Engineer: A tryptophan in a loop near the end of the chain marks this site on UPF0102 protein CRP01_20055, from Bacteroidota.

The target sequence is: MAHHQELGNWGESLAVSLLREKGWTVLETNWRYQRAEVDVIAMDGDILVFVEVKTRTSEYFGPPETFVTPQKEKLLVRAAHAYMQQIDHQWEIRFDVISVVSRSREDYEIRHLPDAFWPGSW

The starting design, a helical minibinder of 73 residues, is: SEEEEKREVKKEIWLLRRQAIRLGKESEDAQKVAMEALSILYESDDLEELKRKLKKVAEVLAKVIKEVKEANQ

Computed backbone of the complex, before any changes:
């Protein structure tokens, strides 16, 4: 438990740093709504972006369809709708993935996959 | 299949939302269309309901597009 959580927490901190380097405004990390959890919520200009962070220790990746499951997508859409109402955001939203593949704290690769999924993409 | 058709209908609703957003932030009616499209996606998973709601939102969007174009004359 602690080892996986530590790796995930580190990957999320890298993702936040990457987004801030891109000039994004990070609004939330590990934001929870009912049973949904969103890893990062940020603004890319006036686009509200919900980001899923995937951290792995292997260079071999599963196919793209394993990034977010259909059940996770339903929860994320519900959470996104609630967050839009909370901050009165009526404009464009996007769902991104940030992938971190790590051999060590000093040897990792980070990719930002914008618009990686949308409601119904399964 | 029904699941493939649902995916295509949901994709159309998503694209319709983006069309509404491109009309601009200043149009309250376009914003309402965009928000309604998102609500459909999280509230419904029934194919016939999705089709009915898509048709309604598309008709409203068409009206909003016309109104925006007339306002810009």
């Amino acid at each position: 438990m602690a080892h996986h959580q530590e790796l995930g927490n580190w990957g999320e901190s890298l993702a936040v740093s990457l987004l801030r380097e891109k000039g994004w405004t990070v609004l939330e990390t590990n934001w929870r709504y009912q049973r949904a959890e969103v890893d990062v919520i940020a603004m890319d200009g006036d686009i509200l972006v919900f980001v899923e962070v995937k951290t792995r220790t292997s260079e071999y990746f599963g196919p793209p369809e394993t990034f977010v499951t259909p059940q996770k997508e339903k929860l994320l859409v519900r959470a996104a709708h609630a967050y839009m109402q909370q901050i009165d955001h009526q404009w464009e939203i996007r769902f991104d993935v940030i992938s971190v593949v790590s051999r060590s704290r000093e040897d990792y690769e980070i990719r930002h996959l914008p618009d990686a999924f949308w409601p119904g993409s399964w | 299949s029904e699941e493939e058709e649902k995916r295509e209908v949901k994709k159309e609703i998503w694209l319709l939302r983006r069309q509404a957003i491109r009309l601009g932030k200043e149009s309250e009616d376009a914003q309402k269309v965009a928000m309604e499209a998102l609500s459909i996606l999280y509230e419904s998973d029934d194919l016939e309901e999705l089709k009915r709601k898509l048709k309604k939102v598309a008709e409203v969007l068409a009206k909003v597009i016309k109104e925006v174009k007339e306002a810009n004359q």

Analyst: The structures and binding effects discussed here all come from computation, and none is a measurement.

Engineer: What does R18H do in the binder's first helix?

Analyst: R18H is expected to hurt. Neither the starting design nor this mutant has a reliable placement on the target, so contacts cannot explain why. The starting design stays.

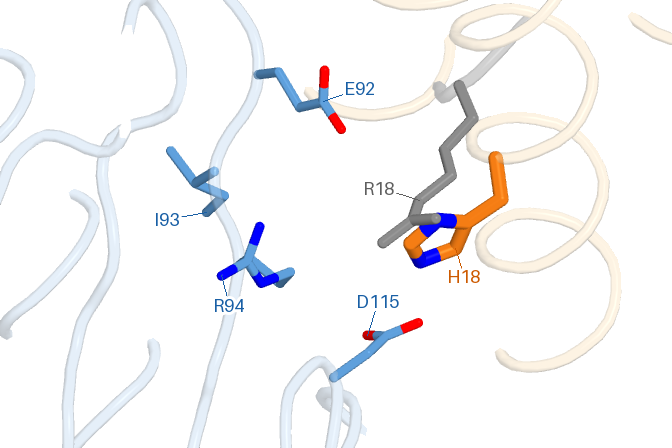
R18H is shown with the old side chain gray, the new one orange, and target residues E92, I93, R94 and D115 blue. Throughout, dashed lines are the polar contacts of just the one model drawn; the discussion ignores those that don't recur across predictions.

Engineer: And K25L, further along that helix?

Analyst: The K25L mutant is a poorer predicted binder. It trades a positive charge for a hydrophobic side chain, but its position on the target is also uncertain, leaving the cause unknown.

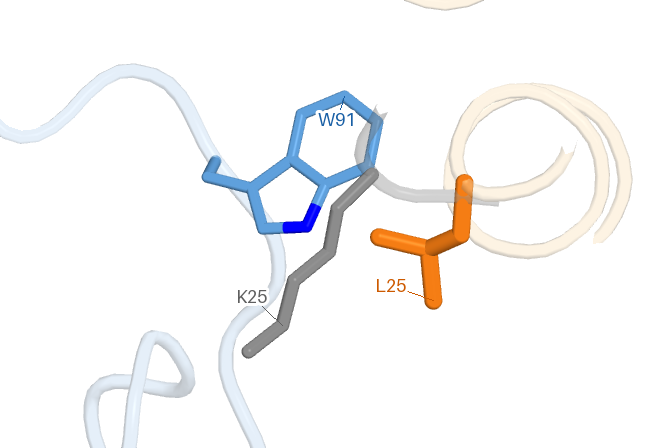
K25L is shown with target W91, the old binder laid onto the new pose.

Engineer: What about R17Y in the same helix?

Analyst: R17Y is expected to help, and this mutant becomes the best design so far. The binder now takes a definite position, with its Y17 lying against target I93 and hydrogen bonding to the backbone of target W91 and I93. An aromatic ring probably suits that hydrophobic spot better than a charged arginine.

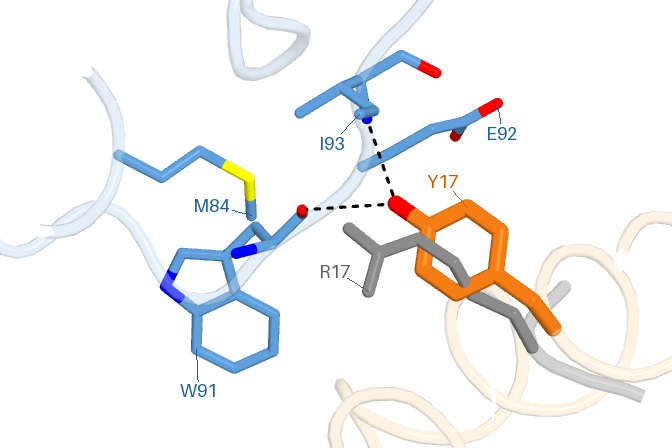
R17Y is shown with target M84, W91, E92 and I93.

Engineer: Building on that, how does R18L+R22K fare?

Analyst: Computed binding goes down sharply, so both are dropped. Binder R18 forms salt bridges with target E92 and D115, while binder R22 only grazes E92. The mutant has no dependable placement. Leucine cannot pair with those acids, a plausible cause, though the two mutations are not separated.

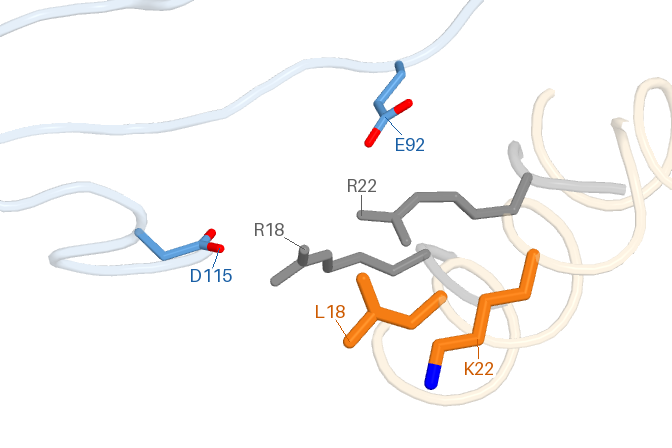
R18L+R22K is shown with target E92 and D115.

Engineer: What happens with W14F+R22N, also in the first helix?

Analyst: The pair is disfavored by the calculation. Binder W14 rests against target I93, F95, W118 and P119, whereas binder R22 makes little contact. With both changed, the placement becomes uncertain. Phenylalanine may be too small to span that hydrophobic patch, but the asparagine could also contribute.

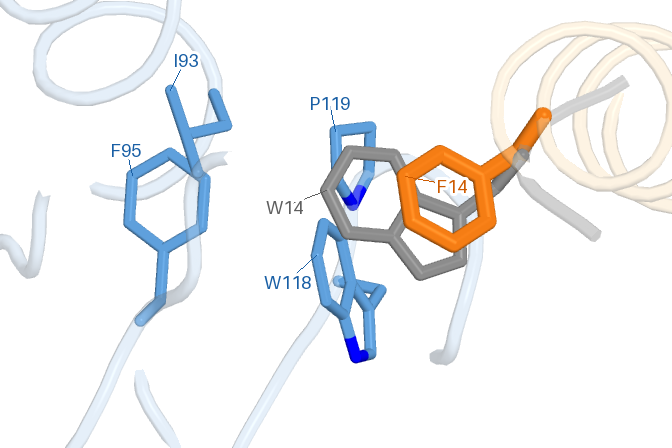
W14F is shown with target I93, F95, W118 and P119.

Engineer: And W14G by itself?

Analyst: That mutant is predicted to bind more weakly, and it too lacks a settled position. Glycine leaves no side chain to cover the patch, which suggests the tryptophan's broad ring anchors the binder. W14 stays.

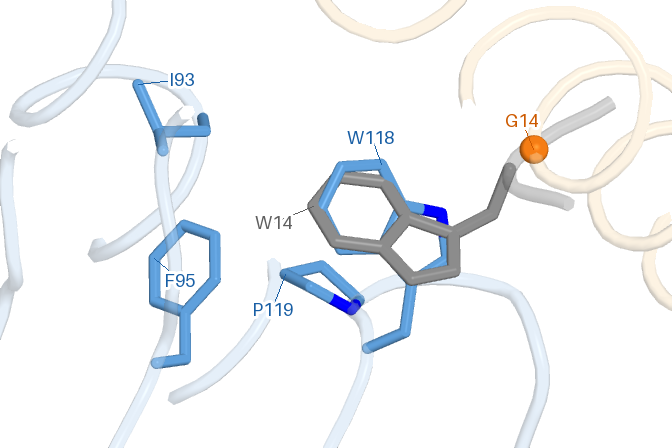
W14G is shown with target I93, F95, W118 and P119.

Engineer: What does K25R do?

Analyst: Computed binding goes up, and K25R is carried forward with R17Y. Both lysine and arginine form a salt bridge with target D46 and lean on target W91. The partners do not change, so they leave the gain unexplained, though arginine's flat charged group may fit the acid and the ring better.

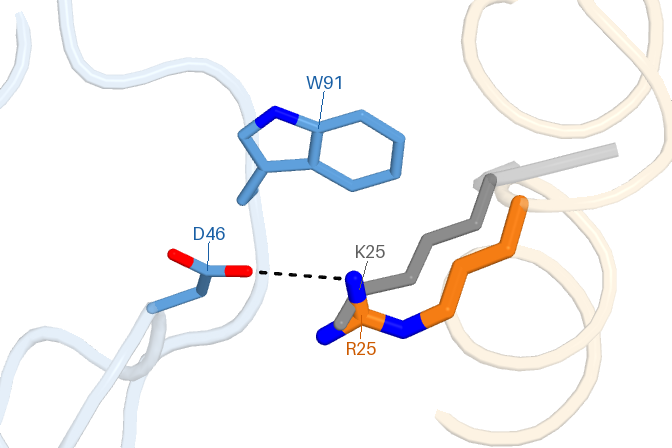
K25R is shown with target D46 and W91.

Engineer: How about Y17F+V60K, in the first and third helices?

Analyst: This mutant is predicted to bind much more tightly and becomes the best design so far. Binder F17 gives up the tyrosine's hydrogen bonds, keeps target I93 and adds target M84. Binder position 60 has no lasting contact before or after. Elsewhere, binder I21 and Q31 settle against target Q90, and binder R22 against target E92, while Q31 loses its hydrogen bonds to Q90 and binder R18 its bridge to E92. A purely hydrophobic ring may suit methionine and isoleucine better, but neither mutation can take the credit alone.

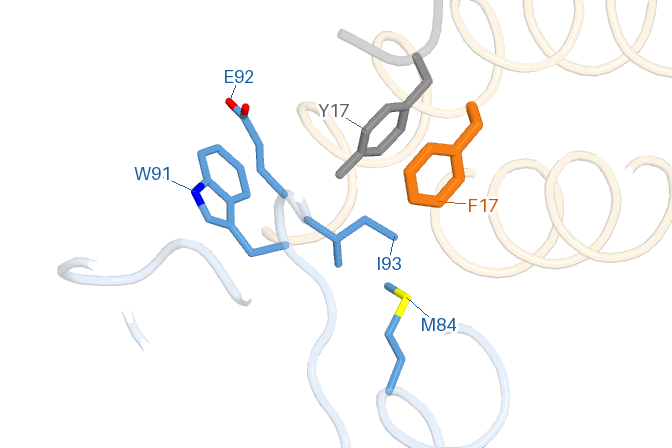
Y17F is shown with target M84, W91, E92 and I93.

Engineer: What comes of R7Y+K10Y, early in the first helix?

Analyst: Computed binding is about the same, so neither is kept. Binder position 7 moves from target G120 and W122 to W118 and P119. Binder position 10 leaves target G120 for W118 and a hydrogen bond to K74. Binder W14 meanwhile loses target P119, and binder F17 loses target M84, so gains and losses may cancel.

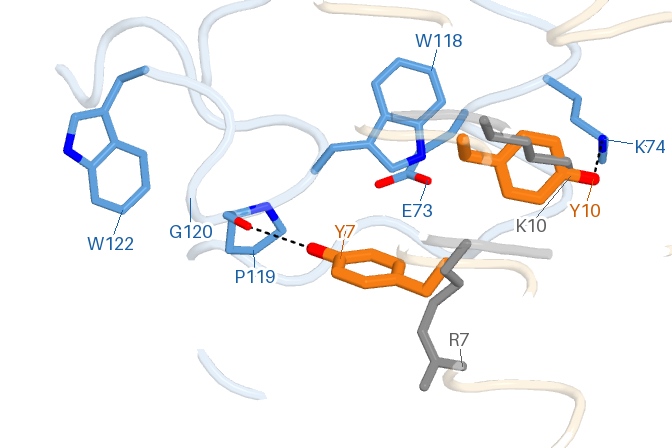
R7Y+K10Y is shown with target K74, W118, P119, G120 and W122.

Engineer: And L38I, in the second helix?

Analyst: L38I makes little predicted difference, and leucine stays. Either side chain sits against target V77 and H81, so this spot appears to accept both shapes at the same hydrophobic bulk.

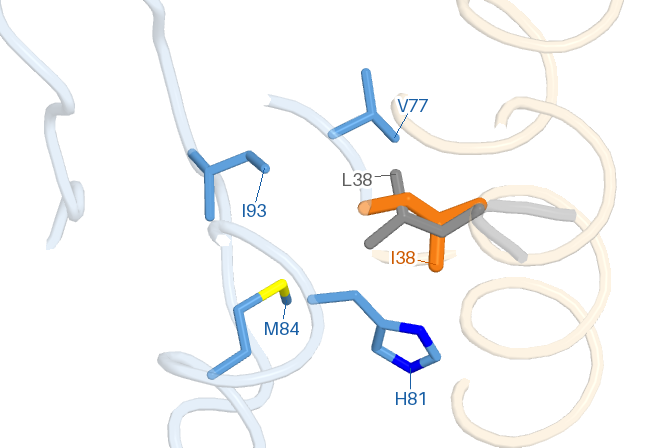
L38I is shown with target V77, H81, M84 and I93.

Engineer: What about F17Y+R22K?

Analyst: It is a far poorer predicted binder. The binder shifts, and its Y17 hydrogen bonds to the backbone of target I93 instead of nestling against M84 and I93. Binder R22 lies against target W91 and E92 and forms a salt bridge with the latter, while lysine holds neither. Either loss could matter, and F17 and R22 remain.

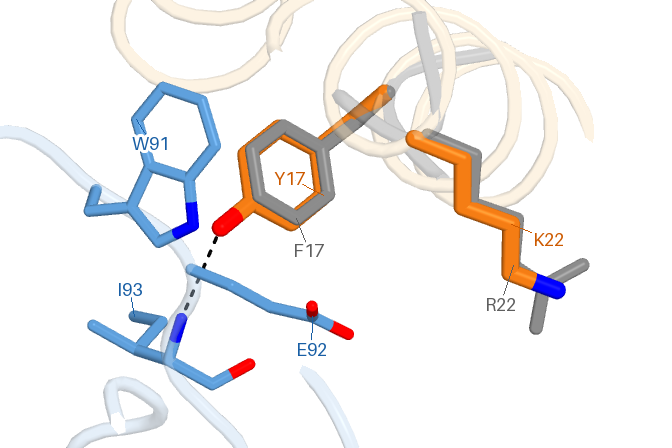
F17Y+R22K is shown with target W91, E92 and I93, the old binder laid onto the new pose.

Engineer: How does W14L fare?

Analyst: W14L is strongly disfavored by the calculation. In place of the tryptophan's fit against target I93, F95, W118 and P119, leucine meets target V77 and W122, with a backbone hydrogen bond to W118. The binder moves, and its R7 and K10 lose target G120. Hydrophobic character alone seems insufficient here without the large ring.

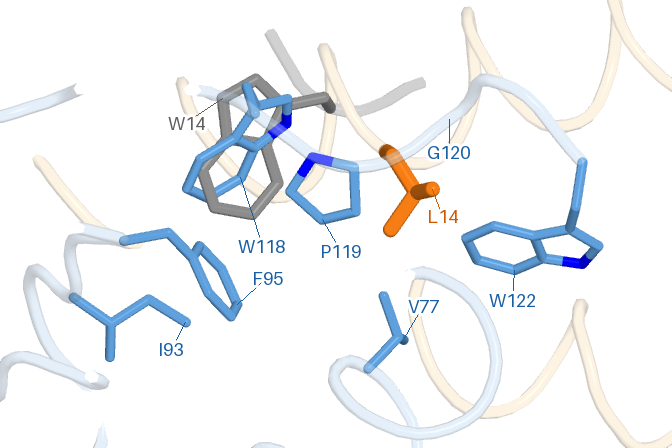
W14L is shown with target V77, I93, F95, W118, P119 and W122.

Engineer: What does Y42V do in the second helix?

Analyst: Y42V is expected to hurt. Binder Y42 stretches across K74, V77, R78 and H81 on the target's helix and hydrogen bonds to H81. Valine reaches only V77 and R78, so the tyrosine's length and hydroxyl are probably useful.

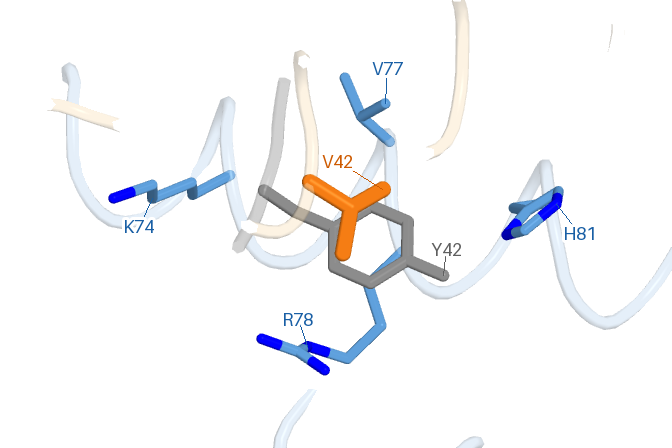
Y42V is shown with target K74, V77, R78 and H81.

Engineer: And Q31R, in that same helix?

Analyst: The calculation is essentially indifferent to Q31R, so glutamine stays. Both residues touch target Q90, and the added charge finds no salt bridge partner.

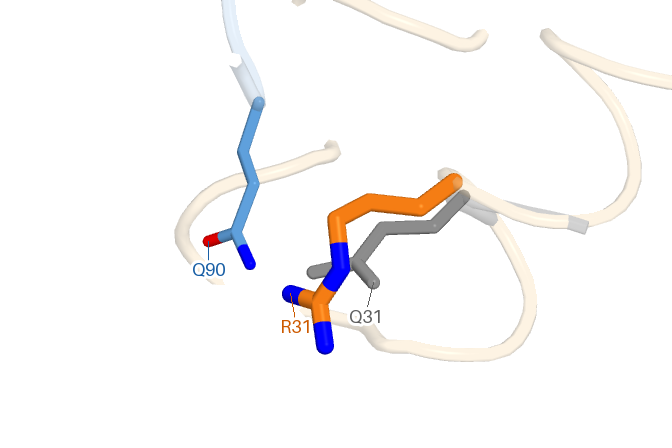
Q31R is shown with target Q90.

Engineer: What happens with F17E+Q31H?

Analyst: Computed binding goes down steeply. Binder F17 covers target M84 and I93, and binder Q31 meets target Q90, but the mutant cannot be placed reliably. Putting a negative charge on a hydrophobic patch is a likely cause, although the histidine's share is unknown.

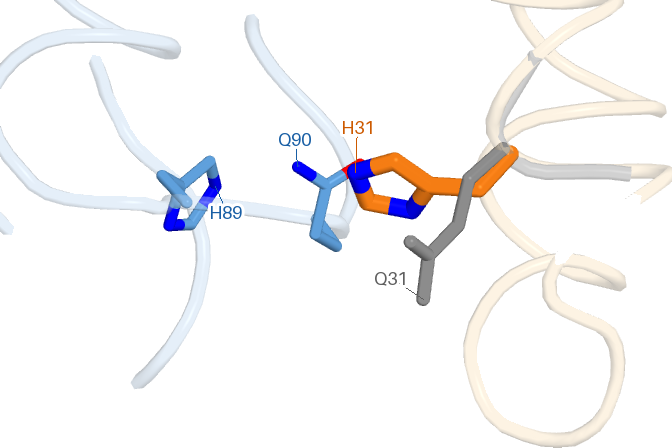
Q31H is shown with target H89 and Q90, the mutant laid onto the earlier design's pose.

Engineer: How about L41I, in the second helix?

Analyst: L41I leaves computed binding roughly level and is not adopted. Isoleucine keeps the leucine's contact with target P119 and adds V77. However, binder K10 slips off target G120 and binder D45 no longer rests against target K74, perhaps offsetting that gain.

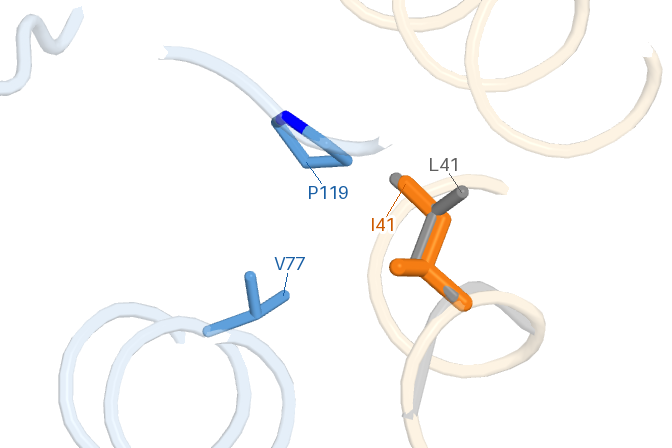
L41I is shown with target V77 and P119.

Engineer: What does K11E+R25M do?

Analyst: The mutant is a comparable predicted binder, so the best design so far stands. Binder K11 only brushes target W118 and P119, whereas glutamate lies against W118 and hydrogen bonds to it. Binder M25 keeps target W91 but loses the salt bridge to target D46. One mutation may compensate for the other, or both may matter little.

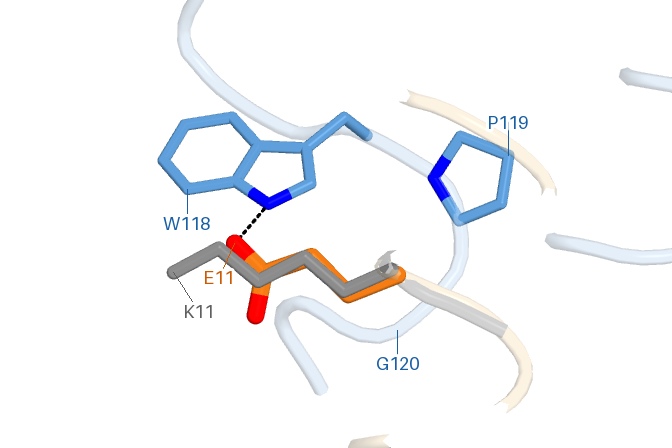
K11E is shown with target W118, P119 and G120.

Engineer: And F17W+R22Y?

Analyst: That mutant is predicted to bind more weakly. Binder W17 keeps target I93 but trades M84 for E92. Binder Y22 stays on target W91, with a hydrogen bond replacing the salt bridge to E92. Binder R18 regains its own bridge to that acid, but binder M35 loses target H81 and M84. The bulkier rings may disturb the neighboring fit, though their effects cannot be separated.

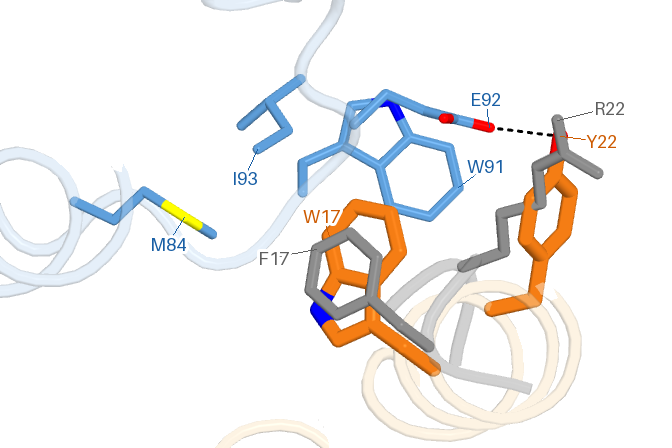
F17W+R22Y is shown with target M84, W91, E92 and I93.

Engineer: What about L38V+D45S, in the second helix and the loop after it?

Analyst: The pair is expected to hurt a great deal. Binder V38 keeps target H81 but no longer reaches V77. Binder D45 forms a salt bridge with target K74, whereas serine makes no consistent contact. Both side chains are shortened, and the drop could reflect lost hydrophobic contact, lost charge pairing or both.

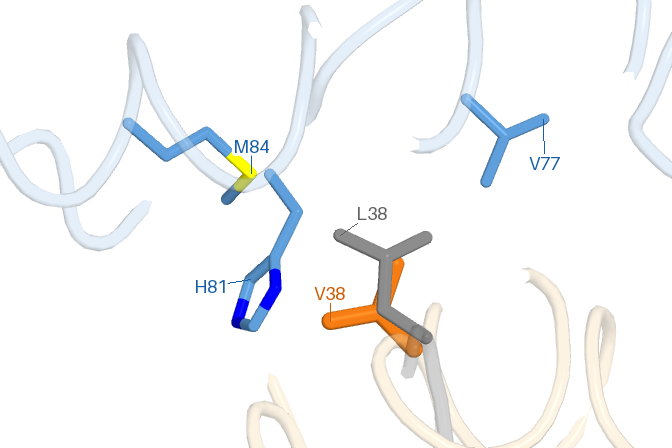
L38V is shown with target V77, H81 and M84.

Engineer: Which design comes out best overall?

Analyst: The one carrying R17F+K25R+V60K relative to the start. It is a far better predicted binder than the starting design, and its interface is modelled with confidence.

Its sequence is: SEEEEKREVKKEIWLLFRQAIRLGRESEDAQKVAMEALSILYESDDLEELKRKLKKVAEKLAKVIKEVKEANQ

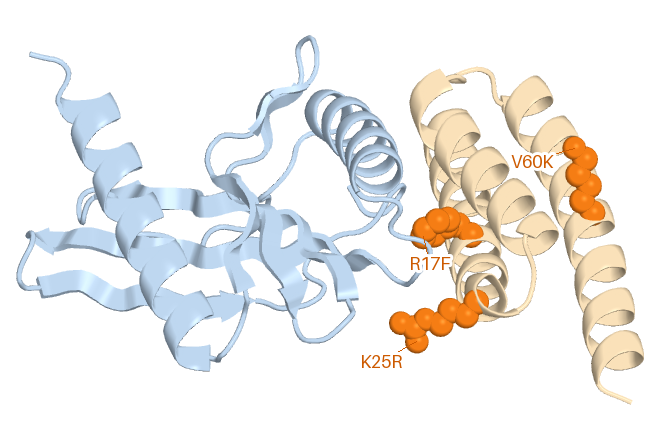
The whole final complex is shown with the target pale blue, the binder pale orange, and the side chains that differ from the start as orange spheres.

Engineer: So what does this target want from a binder?

Analyst: The predictions favor an aromatic and hydrophobic center. On the binder, that means tryptophan at 14 for target I93, F95, W118 and P119, phenylalanine at 17 for target M84 and I93, and tyrosine at 42 along the target's helix. Leucine or isoleucine serves at binder positions 38 and 41.

Around that center, they favor complementary charges: binder R25 for target D46, binder R22 for target E92, and binder D45 for target K74. Support for the last two, and for phenylalanine over other rings at 17, comes from paired mutations. Binder positions 7, 10, 11 and 31 appear more tolerant.

The calculations argue against shrinking binder W14 or Y42. Less directly, they also disfavor a charge at binder position 17, replacing the arginine at 22, and shortening 38 and 45 together.